User: What surface of the target does the binder cover?

Advisor: It covers a largely hydrophobic patch of strands, helix and loops on a bacterial iron-sulfur cluster assembly accessory protein. The binder is a nanobody, making contact mostly through its CDR2 and CDR3 loops. All structures and binding outcomes here are a model's predictions, with no assay behind them.

User: Here are the sequences, each numbered sequentially rather than by an antibody scheme.

Target: MNITLTDDAATRLRTLLENEGEDACIRIRETKIGAACKARIVLVLSIDEREDEDVEEEAGALPFVINSDLVDQYGEAFSVSLDGMKVPVVVAEG

Starting binder: QVQLQESGGGSVQPGGSLTLSCAASGYTISKNIMGWFRQAPGKENEGVAAIWGSGSDTTYADSVKGRFTISRDNAKDTVYLRMNSLKPEDTAIYYCASTDFRRGDISGFLYWGQGTQVTVSS

Predicted complex (target, then binder):
Amino acid sequence: MNITLTDDAATRLRTLLENEGEDACIRIRETKIGAACKARIVLVLSIDEREDEDVEEEAGALPFVINSDLVDQYGEAFSVSLDGMKVPVVVAEG
Amino acid sequence: QVQLQESGGGSVQPGGSLTLSCAASGYTISKNIMGWFRQAPGKENEGVAAIWGSGSDTTYADSVKGRFTISRDNAKDTVYLRMNSLKPEDTAIYYCASTDFRRGDISGFLYWGQGTQVTVSS
């Protein structure tokens, strides 16, 4: 798994993790947004703990995890950056 | 179930001020990210401001920085957008949005309100 992480995103994510326990990781996961008939699947970042089925990579001294099924689905490459409002975003590059 | 309800929209003259409110129900807010977004006629939805944590960490779009202030009152489960020095280009439907705190999300605004209209015209 390969995480491309911009410096500004790394700084923001470090700040968000400072108040979490030492077991906390940044999880890439799917979620559904929108109403049921217009819902779409997107990737999001969450704060979570490691699970047995995870693939892990450290980027910018931050622990990233993703379920192995998602790597099978989206590929191994992900980009993490900030959007125009400085909120973290993740995109699959595969 | 999480619900967000905006209020405080209306019509003002250029240079005027409005404060928008967003009441949240269905969860206890403490670590979620709350945001304000807007959509003008014929334009894409754009982020305006976001607030993290207990209210000390905020960000703003460049177009509103220095004029708009986002804040939150966790005791009331309410987020505010104070808008000063309003311009005609601020005319839009304003939406409140939240990440899913129960899942620990720090990106992806899952819950959205219905929107409140702000009109700035002479």
């Amino acid at each position: 798994m390969n995480i491309t992480l911009t410096d500004d995103a790394a700084t923001r994510l470090r700040t968000l993790l400072e108040n979490e326990g030492e077991d906390a990781c940044i999880r890439i996961r799917e979620t559904k947004i929108g109403a049921a008939c217009k819902a779409r699947i997107v990737l999001v970042l969450s704060i979570d703990e490691r699970e047995d089925e995870d693939v892990e990579e450290e980027a910018g001294a931050l622990p990233f995890v993703i379920n192995s099924d998602l790597v099978d689905q989206y590929g191994e490459a992900f980009s993490v950056s900030l959007d125009g409002m400085k909120v973290p975003v993740v995109v699959a590059e595969g | 179930q999480v619900q967000l309800q905006e209020s405080g929209g209306g019509s003002v003259q250029p240079g005027g001020s409005l404060t928008l409110s967003c009441a949240a129900s269905g969860y206890t807010i403490s670590k979620n990210i709350m945001g304000w977004f807007r959509q003008a006629p014929g334009k894409e939805n754009e982020g305006v401001a976001a607030i993290w944590g207990s209210g000390s960490d905020t960000t703003y779009a460049d177009s509103v920085k220095g004029r708009f202030t986002i804040s939150r009152d966790n005791a009331k489960d309410t987020v505010y957008l104070r808008m000063n020095s309003l311009k005609p280009e601020d005319t839009a439907i304003y939406y409140c949005a939240s990440t899913d705190f129960r899942r620990g999300d720090i990106s992806g605004f899952l819950y959205w309100g219905q929107g409140t209209q702000v009109t700035v015209s002479s």

Each round makes swaps in the best binder so far, the working design. What does lysine 31 to arginine do in CDR1?

Advisor: The modelled chance of binding is about the same. Neither side chain holds a steady contact with the target, so the working design keeps lysine.

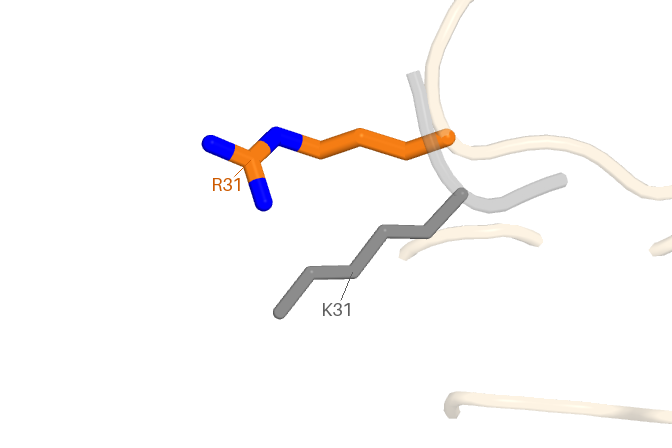
Lysine 31 to arginine, old binder overlaid on the new pose, with no target residue near enough to draw; close-ups show old side chains gray, new ones orange and target residues blue. Throughout, dashed lines are the polar contacts of just the one model drawn; the description keeps to bonds found in a majority of the models.

User: In CDR3, what about arginine 103 to lysine, serine 107 to threonine, glycine 108 to alanine and leucine 110 to phenylalanine?

Advisor: That design is less likely to bind, by the model. Ser107 normally hydrogen-bonds to the backbone of target Leu45, and Leu110 rests on target Ile33. The variant has no reliable pose, so contacts cannot identify the cause.

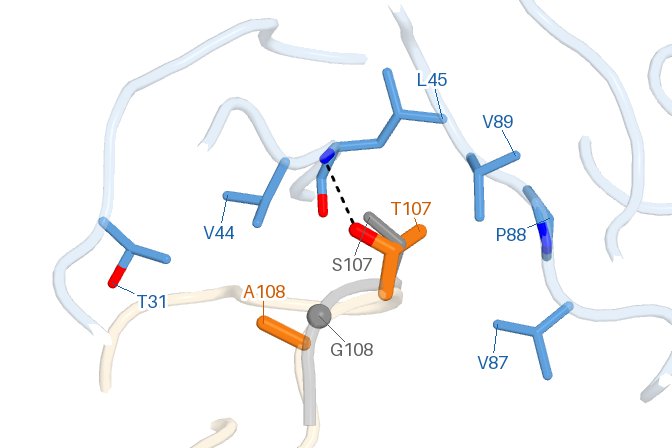
Serine 107 to threonine and glycine 108 to alanine, with target Val44, Leu45 and Pro88.

User: And phenylalanine 109 to tryptophan?

Advisor: The model finds it more likely to bind, and it becomes the working design. Phe109 lies against target Met85 and Val87. Tryptophan keeps the Val87 contact and hydrogen-bonds to target Asp83, probably through the ring NH that phenylalanine lacks. Nearby, binder Ser107 loses its backbone-to-backbone bond with Leu45 but settles against target Pro88.

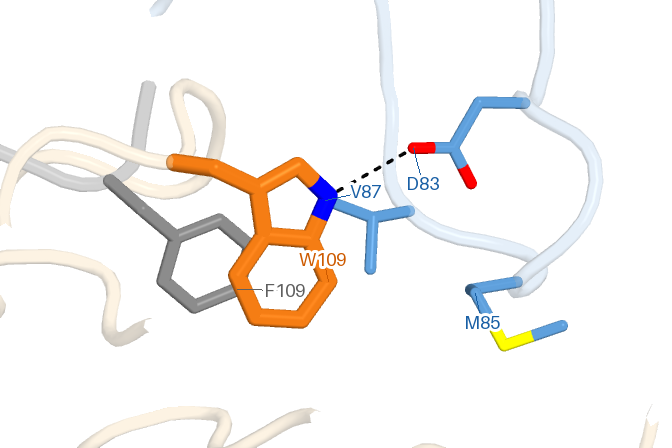
Phenylalanine 109 to tryptophan, with target Asp83, Met85 and Val87.

User: What follows from arginine 103 to lysine, isoleucine 106 to leucine, serine 107 to glycine and leucine 110 to phenylalanine?

Advisor: Binding is predicted to be less likely. Leu106 and Phe110 keep their predecessors' contacts, but Lys103 lacks arginine's hydrogen bond to target Thr31, and Gly107 loses serine's to Leu45. Either loss could matter, though neither is isolated.

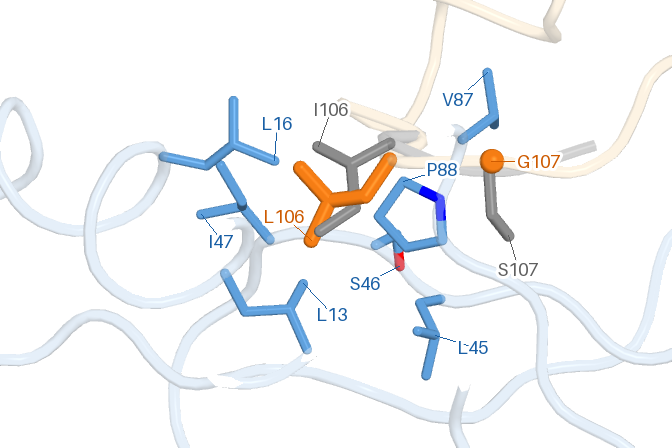
Isoleucine 106 to leucine and serine 107 to glycine, with target Leu16, Leu45 and Pro88.

User: How does isoleucine 106 to threonine fare alone?

Advisor: By the model, it is less likely to bind. Ile106 nestles among target Leu16, Leu45 and Ile47, its backbone bonded to Leu45. Threonine gives all that up and only grazes target Arg29 and Thr31. A smaller, polar side chain seems poorly suited to this greasy pocket.

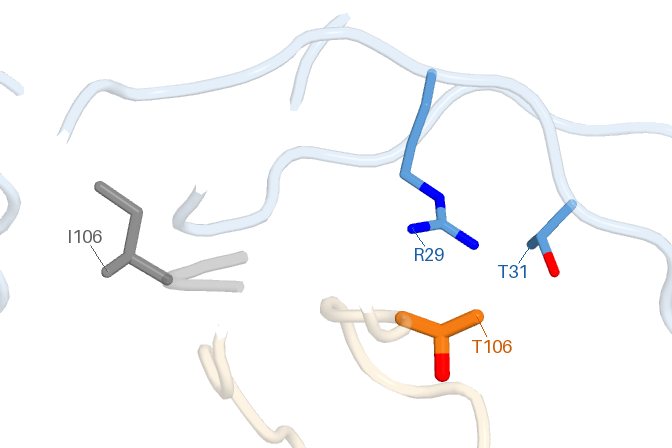
Isoleucine 106 to threonine, old binder overlaid on the new pose, with target Arg29 and Thr31.

User: What about isoleucine 106 to leucine with leucine 110 to isoleucine?

Advisor: The pair makes binding less likely in the model. Leu106 reaches further, to target Leu13 and Ile26, while Ile110 only brushes target Thr31 and Ile33, where leucine sat firmly. Binder Trp52 also leaves target Val87. Wider contact in the pocket does not guarantee a better prediction.

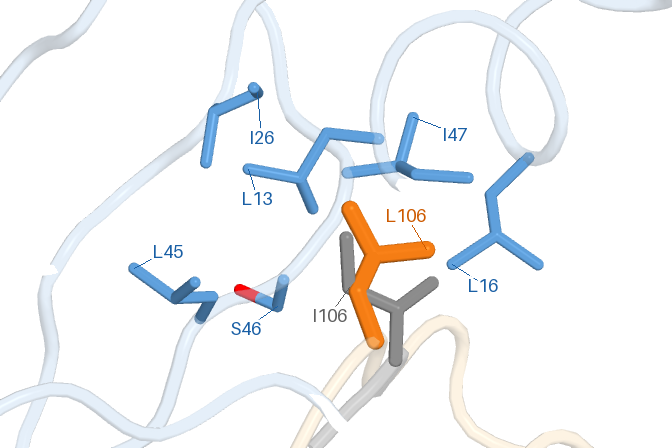
Isoleucine 106 to leucine, with target Leu13, Leu16, Ile26, Leu45 and Ile47.

User: Take threonine 59 to serine in CDR2, with aspartate 105 to glutamate, serine 107 to threonine and glycine 108 to leucine.

Advisor: This one is far less likely to bind, the model says. Glu105 preserves the salt bridge to target Arg29, and Ser59 and Thr107 both bond to the target's backbone. But Leu108 now presses on target Ile33 and Val44, while binder Leu110 loses Ile33 and binder Ile106 loses Leu16. Bulk at 108 may displace its neighbours.

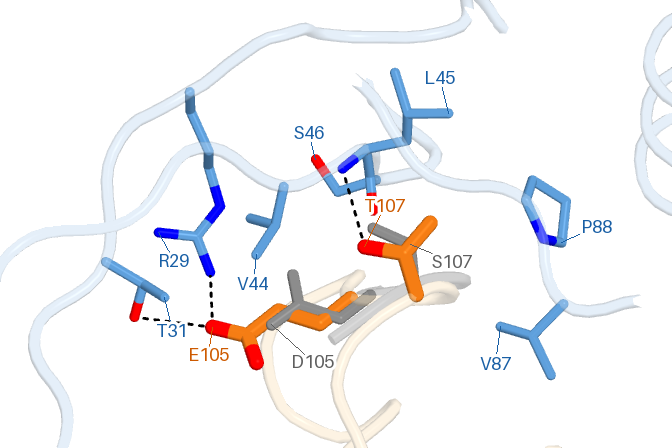
Serine 107 to threonine and aspartate 105 to glutamate, with target Arg29, Thr31 and Leu45.

User: And glycine 104 to tyrosine, isoleucine 106 to glutamine, glycine 108 to serine and leucine 110 to valine?

Advisor: The model rates binding far less likely. Tyr104 retains the backbone bond to target Ile47, Ser108 meets target Val44, and Val110 still touches target Ile33. Gln106, however, holds only Leu16, losing Leu45 and Ile47. Polarity in the pocket is again a plausible contributor.

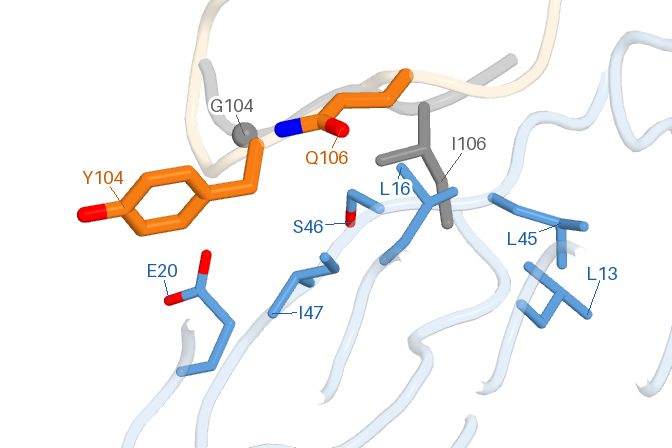
Isoleucine 106 to glutamine and glycine 104 to tyrosine, with target Leu16, Leu45 and Ile47.

User: What does isoleucine 106 to phenylalanine do alongside serine 107 to threonine?

Advisor: It leaves the design less likely to bind, by the model. Phe106 keeps its backbone bond but no longer packs against target Leu45, which Thr107 now touches. The pocket may care about shape as well as hydrophobicity, though the threonine could also be responsible.

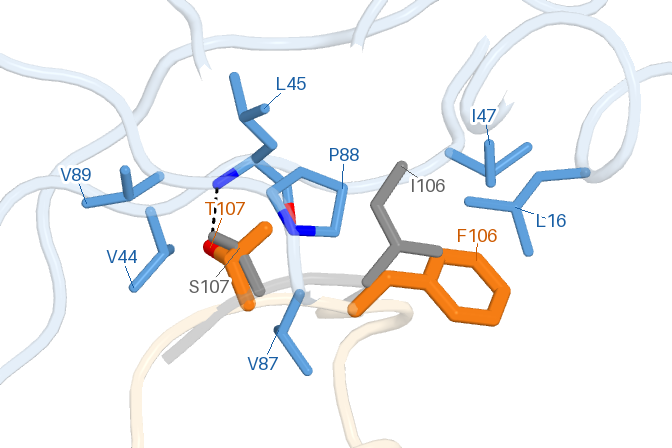
Isoleucine 106 to phenylalanine and serine 107 to threonine, with target Leu16, Leu45, Ile47 and Pro88.

User: How about serine 56 to glycine, aspartate 57 to glutamate, threonine 99 to methionine and leucine 110 to isoleucine?

Advisor: Together they are predicted to make binding more likely, and all enter the working design. Position 56 stays clear of the target, Glu57 maintains the salt bridge to target Arg12, Met99 just reaches target Val87, and Ile110 holds target Ile33. Binder Ser107 regains its backbone pairing with Leu45, while Trp109 trades Asp83 for Met85. No single swap can take the credit.

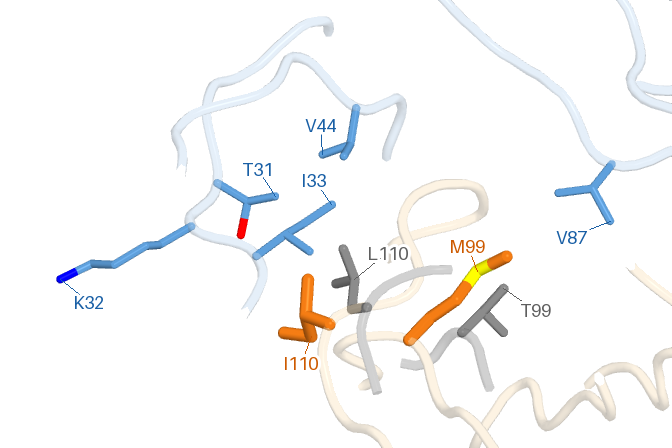
Leucine 110 to isoleucine and threonine 99 to methionine, with target Thr31, Ile33 and Val87.

User: What comes of aspartate 100 to threonine, glycine 104 to aspartate, serine 107 to valine and isoleucine 110 to glycine?

Advisor: The result is far less likely to bind, by the model, and the pose shifts. Thr100, Asp104 and Gly110 make no lasting contact, and Val107 lies on target Val44 and Ser46 without bonding to Leu45. Binder Phe101 takes over the backbone bond to Ile47, suggesting that CDR3 has slipped along the target strand.

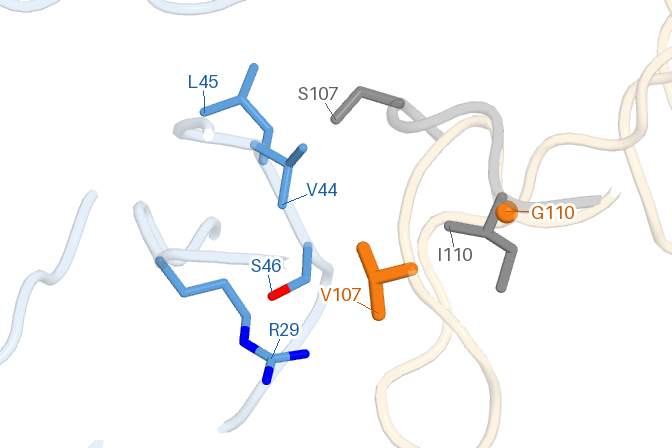
Serine 107 to valine and isoleucine 110 to glycine, old binder overlaid on the new pose, with target Val44, Leu45 and Ser46.

User: And glutamate 57 to lysine with serine 107 to aspartate?

Advisor: Binding becomes far less likely in the prediction. No dependable pose emerges, so only general chemistry is available: lysine could repel target Arg12, which glutamate attracted, and aspartate would bring a charge against the backbone of target Leu45.

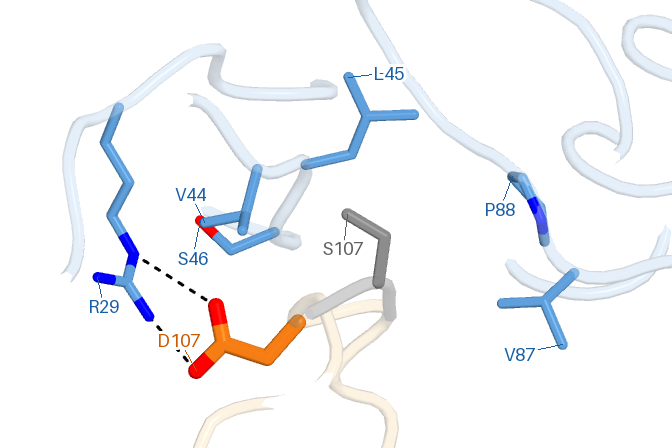
Serine 107 to aspartate, with target Val44, Leu45 and Pro88.

User: What about tryptophan 52 to tyrosine, threonine 59 to tryptophan, arginine 103 to threonine and serine 107 to lysine?

Advisor: By the model, this design is far less likely to bind. Trp52 had spanned target Arg12, Leu16, Val87 and Pro88, and Thr59 and Ser107 had bonded to the target's backbone. The model cannot place the variant with confidence, leaving the cause open.

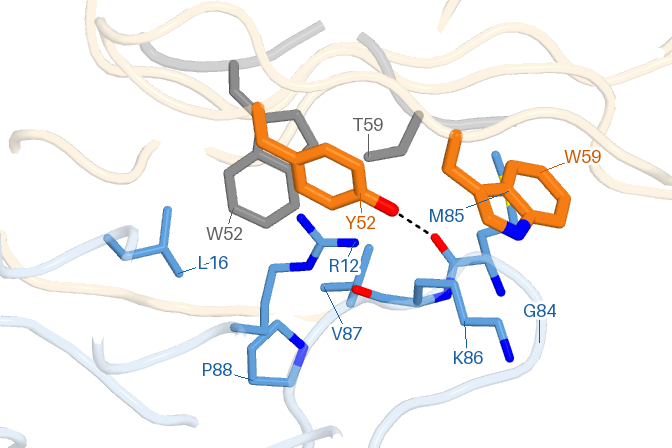
Tryptophan 52 to tyrosine and threonine 59 to tryptophan, with target Arg12, Leu16, Met85 and Lys86.

User: How do arginine 103 to glycine and isoleucine 106 to leucine do?

Advisor: They make predicted binding less likely. Glycine removes a positive charge beside target Arg29, but also arginine's packing against it. Leu106 again spreads toward target Leu13 and Ile26. Leucine's repeated appearance in weaker predictions hints that isoleucine fits better, but it always comes with other swaps.

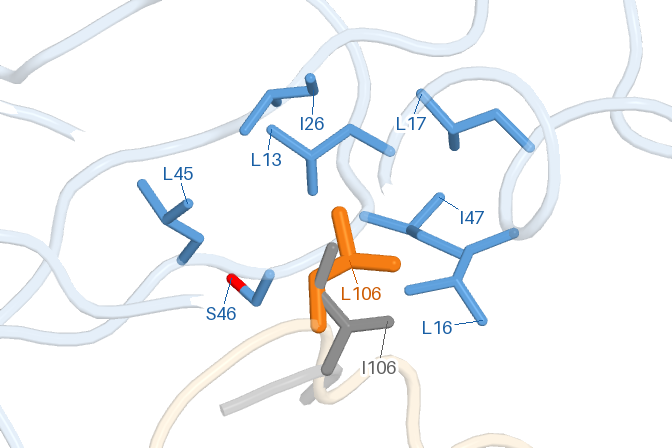
Isoleucine 106 to leucine, with target Leu13, Leu16, Ile26 and Ile47.

User: Consider glutamate 57 to tryptophan, glycine 108 to glutamate, tryptophan 109 to phenylalanine and isoleucine 110 to leucine.

Advisor: The model judges that far less likely to bind. The swaps remove the acid facing target Arg12, put a charge beside target Val44 and undo the favorable Trp109. Without a trustworthy pose, their effects cannot be separated.

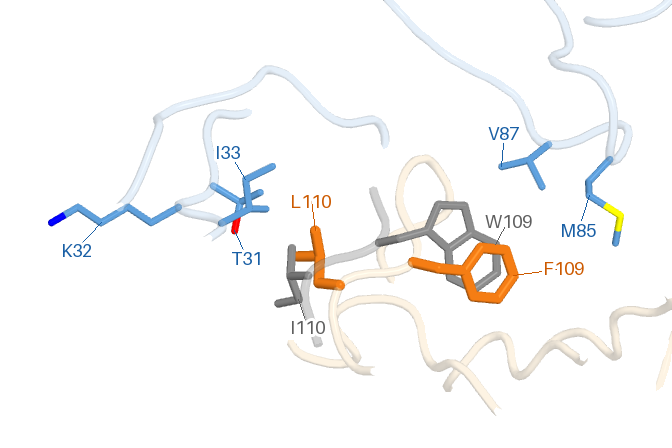
Isoleucine 110 to leucine and tryptophan 109 to phenylalanine, with target Ile33, Met85 and Val87.

User: And threonine 59 to methionine with glycine 104 to asparagine?

Advisor: The predicted likelihood of binding hardly moves, and the working design stands. Met59 loses the hydrogen bond to target Met85 but still touches Lys86. Asn104 keeps the backbone bond to target Ile47 and adds packing there, so glycine appears not to be essential.

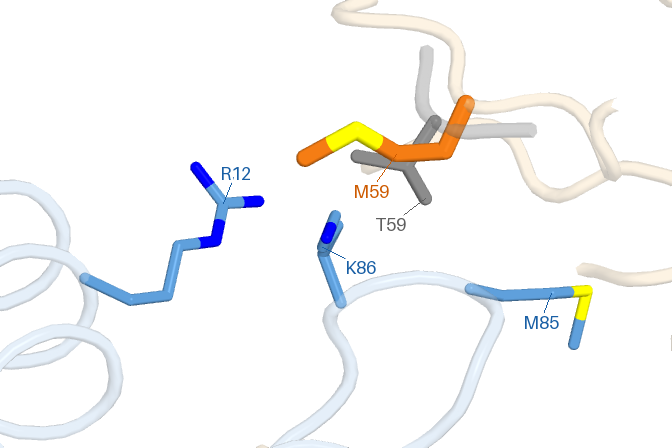
Threonine 59 to methionine, with target Arg12, Met85 and Lys86.

User: What does threonine 59 to asparagine do by itself?

Advisor: It is about as likely to bind, by the model, so threonine stays. Asparagine hydrogen-bonds to target Arg12 instead of the Met85 backbone, and rests on Met85 and Lys86. One polar contact seems to substitute for another.

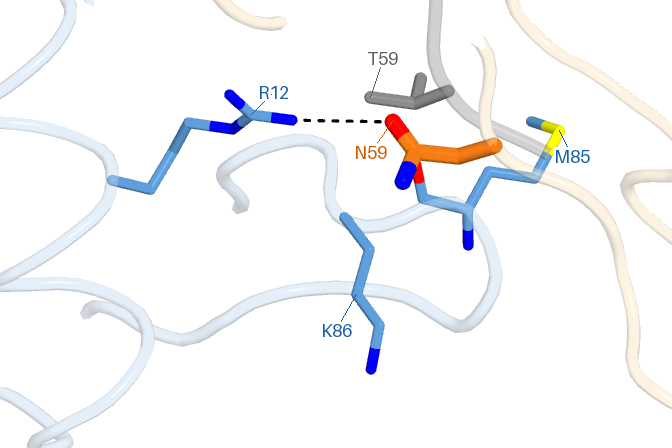
Threonine 59 to asparagine, with target Arg12, Met85 and Lys86.

User: What about alanine 50 to glycine, glutamate 57 to glutamine, aspartate 100 to glutamate and isoleucine 106 to valine?

Advisor: That combination is less likely to bind in the model. Positions 50 and 100 remain marginal contacts. Gln57 reduces the salt bridge with target Arg12 to a hydrogen bond, and Val106 keeps isoleucine's partners with a smaller side chain. Lost charge or looser filling could explain it.

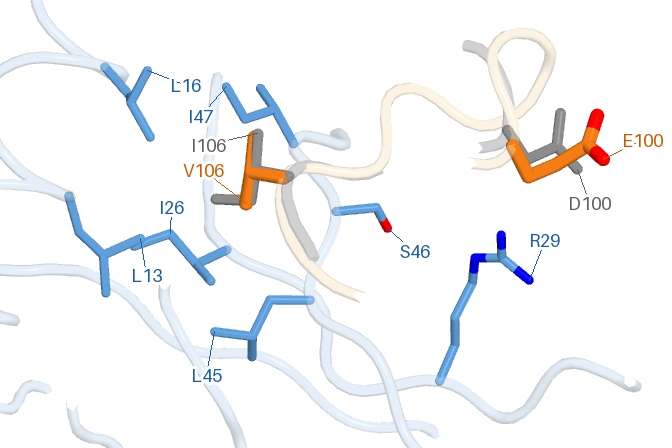
Isoleucine 106 to valine and aspartate 100 to glutamate, with target Leu16, Arg29, Leu45 and Ile47.

User: And arginine 102 to serine with aspartate 105 to asparagine?

Advisor: The design is more likely to bind, by the model, and both swaps are kept. Position 102 has no stable contact either way, and Asn105 gives up the salt bridge to target Arg29. Elsewhere, binder Phe101 gains target Leu16 and binder Ile33 gains target Val87, while binder Trp52 loses both. These contacts do not clearly explain the gain.

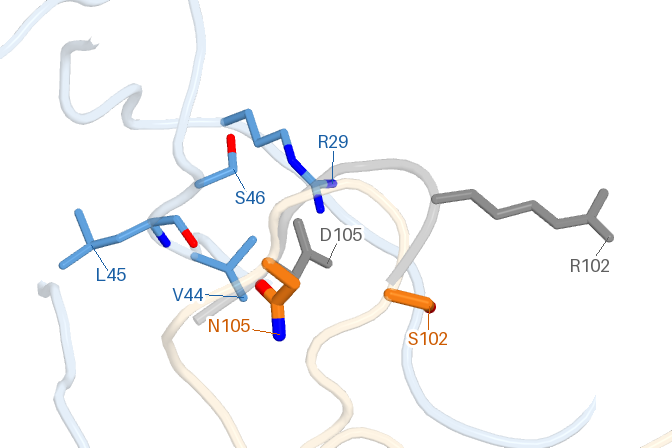
Aspartate 105 to asparagine and arginine 102 to serine, with target Arg29, Val44, Leu45 and Ser46.

User: Which design is best overall?

Advisor: That working design, which is predicted to be far more likely to bind than the start, with a confidently modelled interface. It carries Gly56, Glu57, Met99, Ser102, Asn105, Trp109 and Ile110.

Final binder: QVQLQESGGGSVQPGGSLTLSCAASGYTISKNIMGWFRQAPGKENEGVAAIWGSGGETTYADSVKGRFTISRDNAKDTVYLRMNSLKPEDTAIYYCASMDFSRGNISGWIYWGQGTQVTVSS

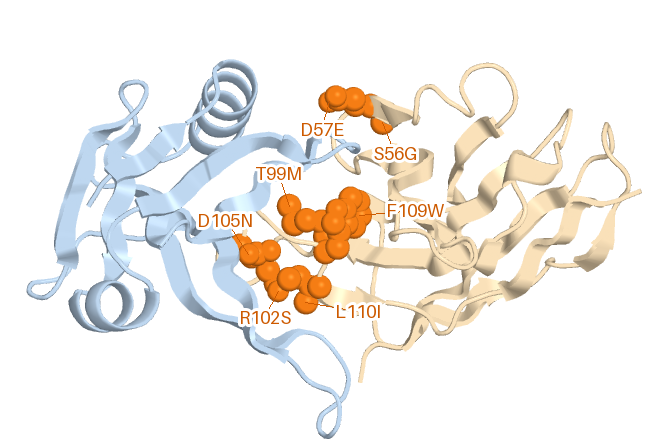
The final complex, target pale blue and binder pale orange, with side chains that differ from the start as orange spheres.

User: So what does this target want from a binder?

Advisor: The predictions favor a CDR3 lying along the target's strand, with binder positions 104, 106 and 107 hydrogen-bonded to the backbone of Ile47 and Leu45. Isoleucine at 106 suits the pocket of target Leu16, Leu45 and Ile47; every replacement fares worse, although only threonine is tried alone. Tryptophan at 109, the one isolated gain, covers target Met85 and Val87 and can bond to Asp83. In CDR2, the predictions favor an acid at 57 facing target Arg12, with Trp52 alongside.

They also favor keeping Ser107 and Gly108, though the evidence comes from grouped swaps. Binder position 59 tolerates some variety, and the salt bridge to target Arg29 appears dispensable. The swaps to avoid, on these predictions, are those that put polarity at 106, bulk or charge at 107 and 108, or remove the negative charge at 57.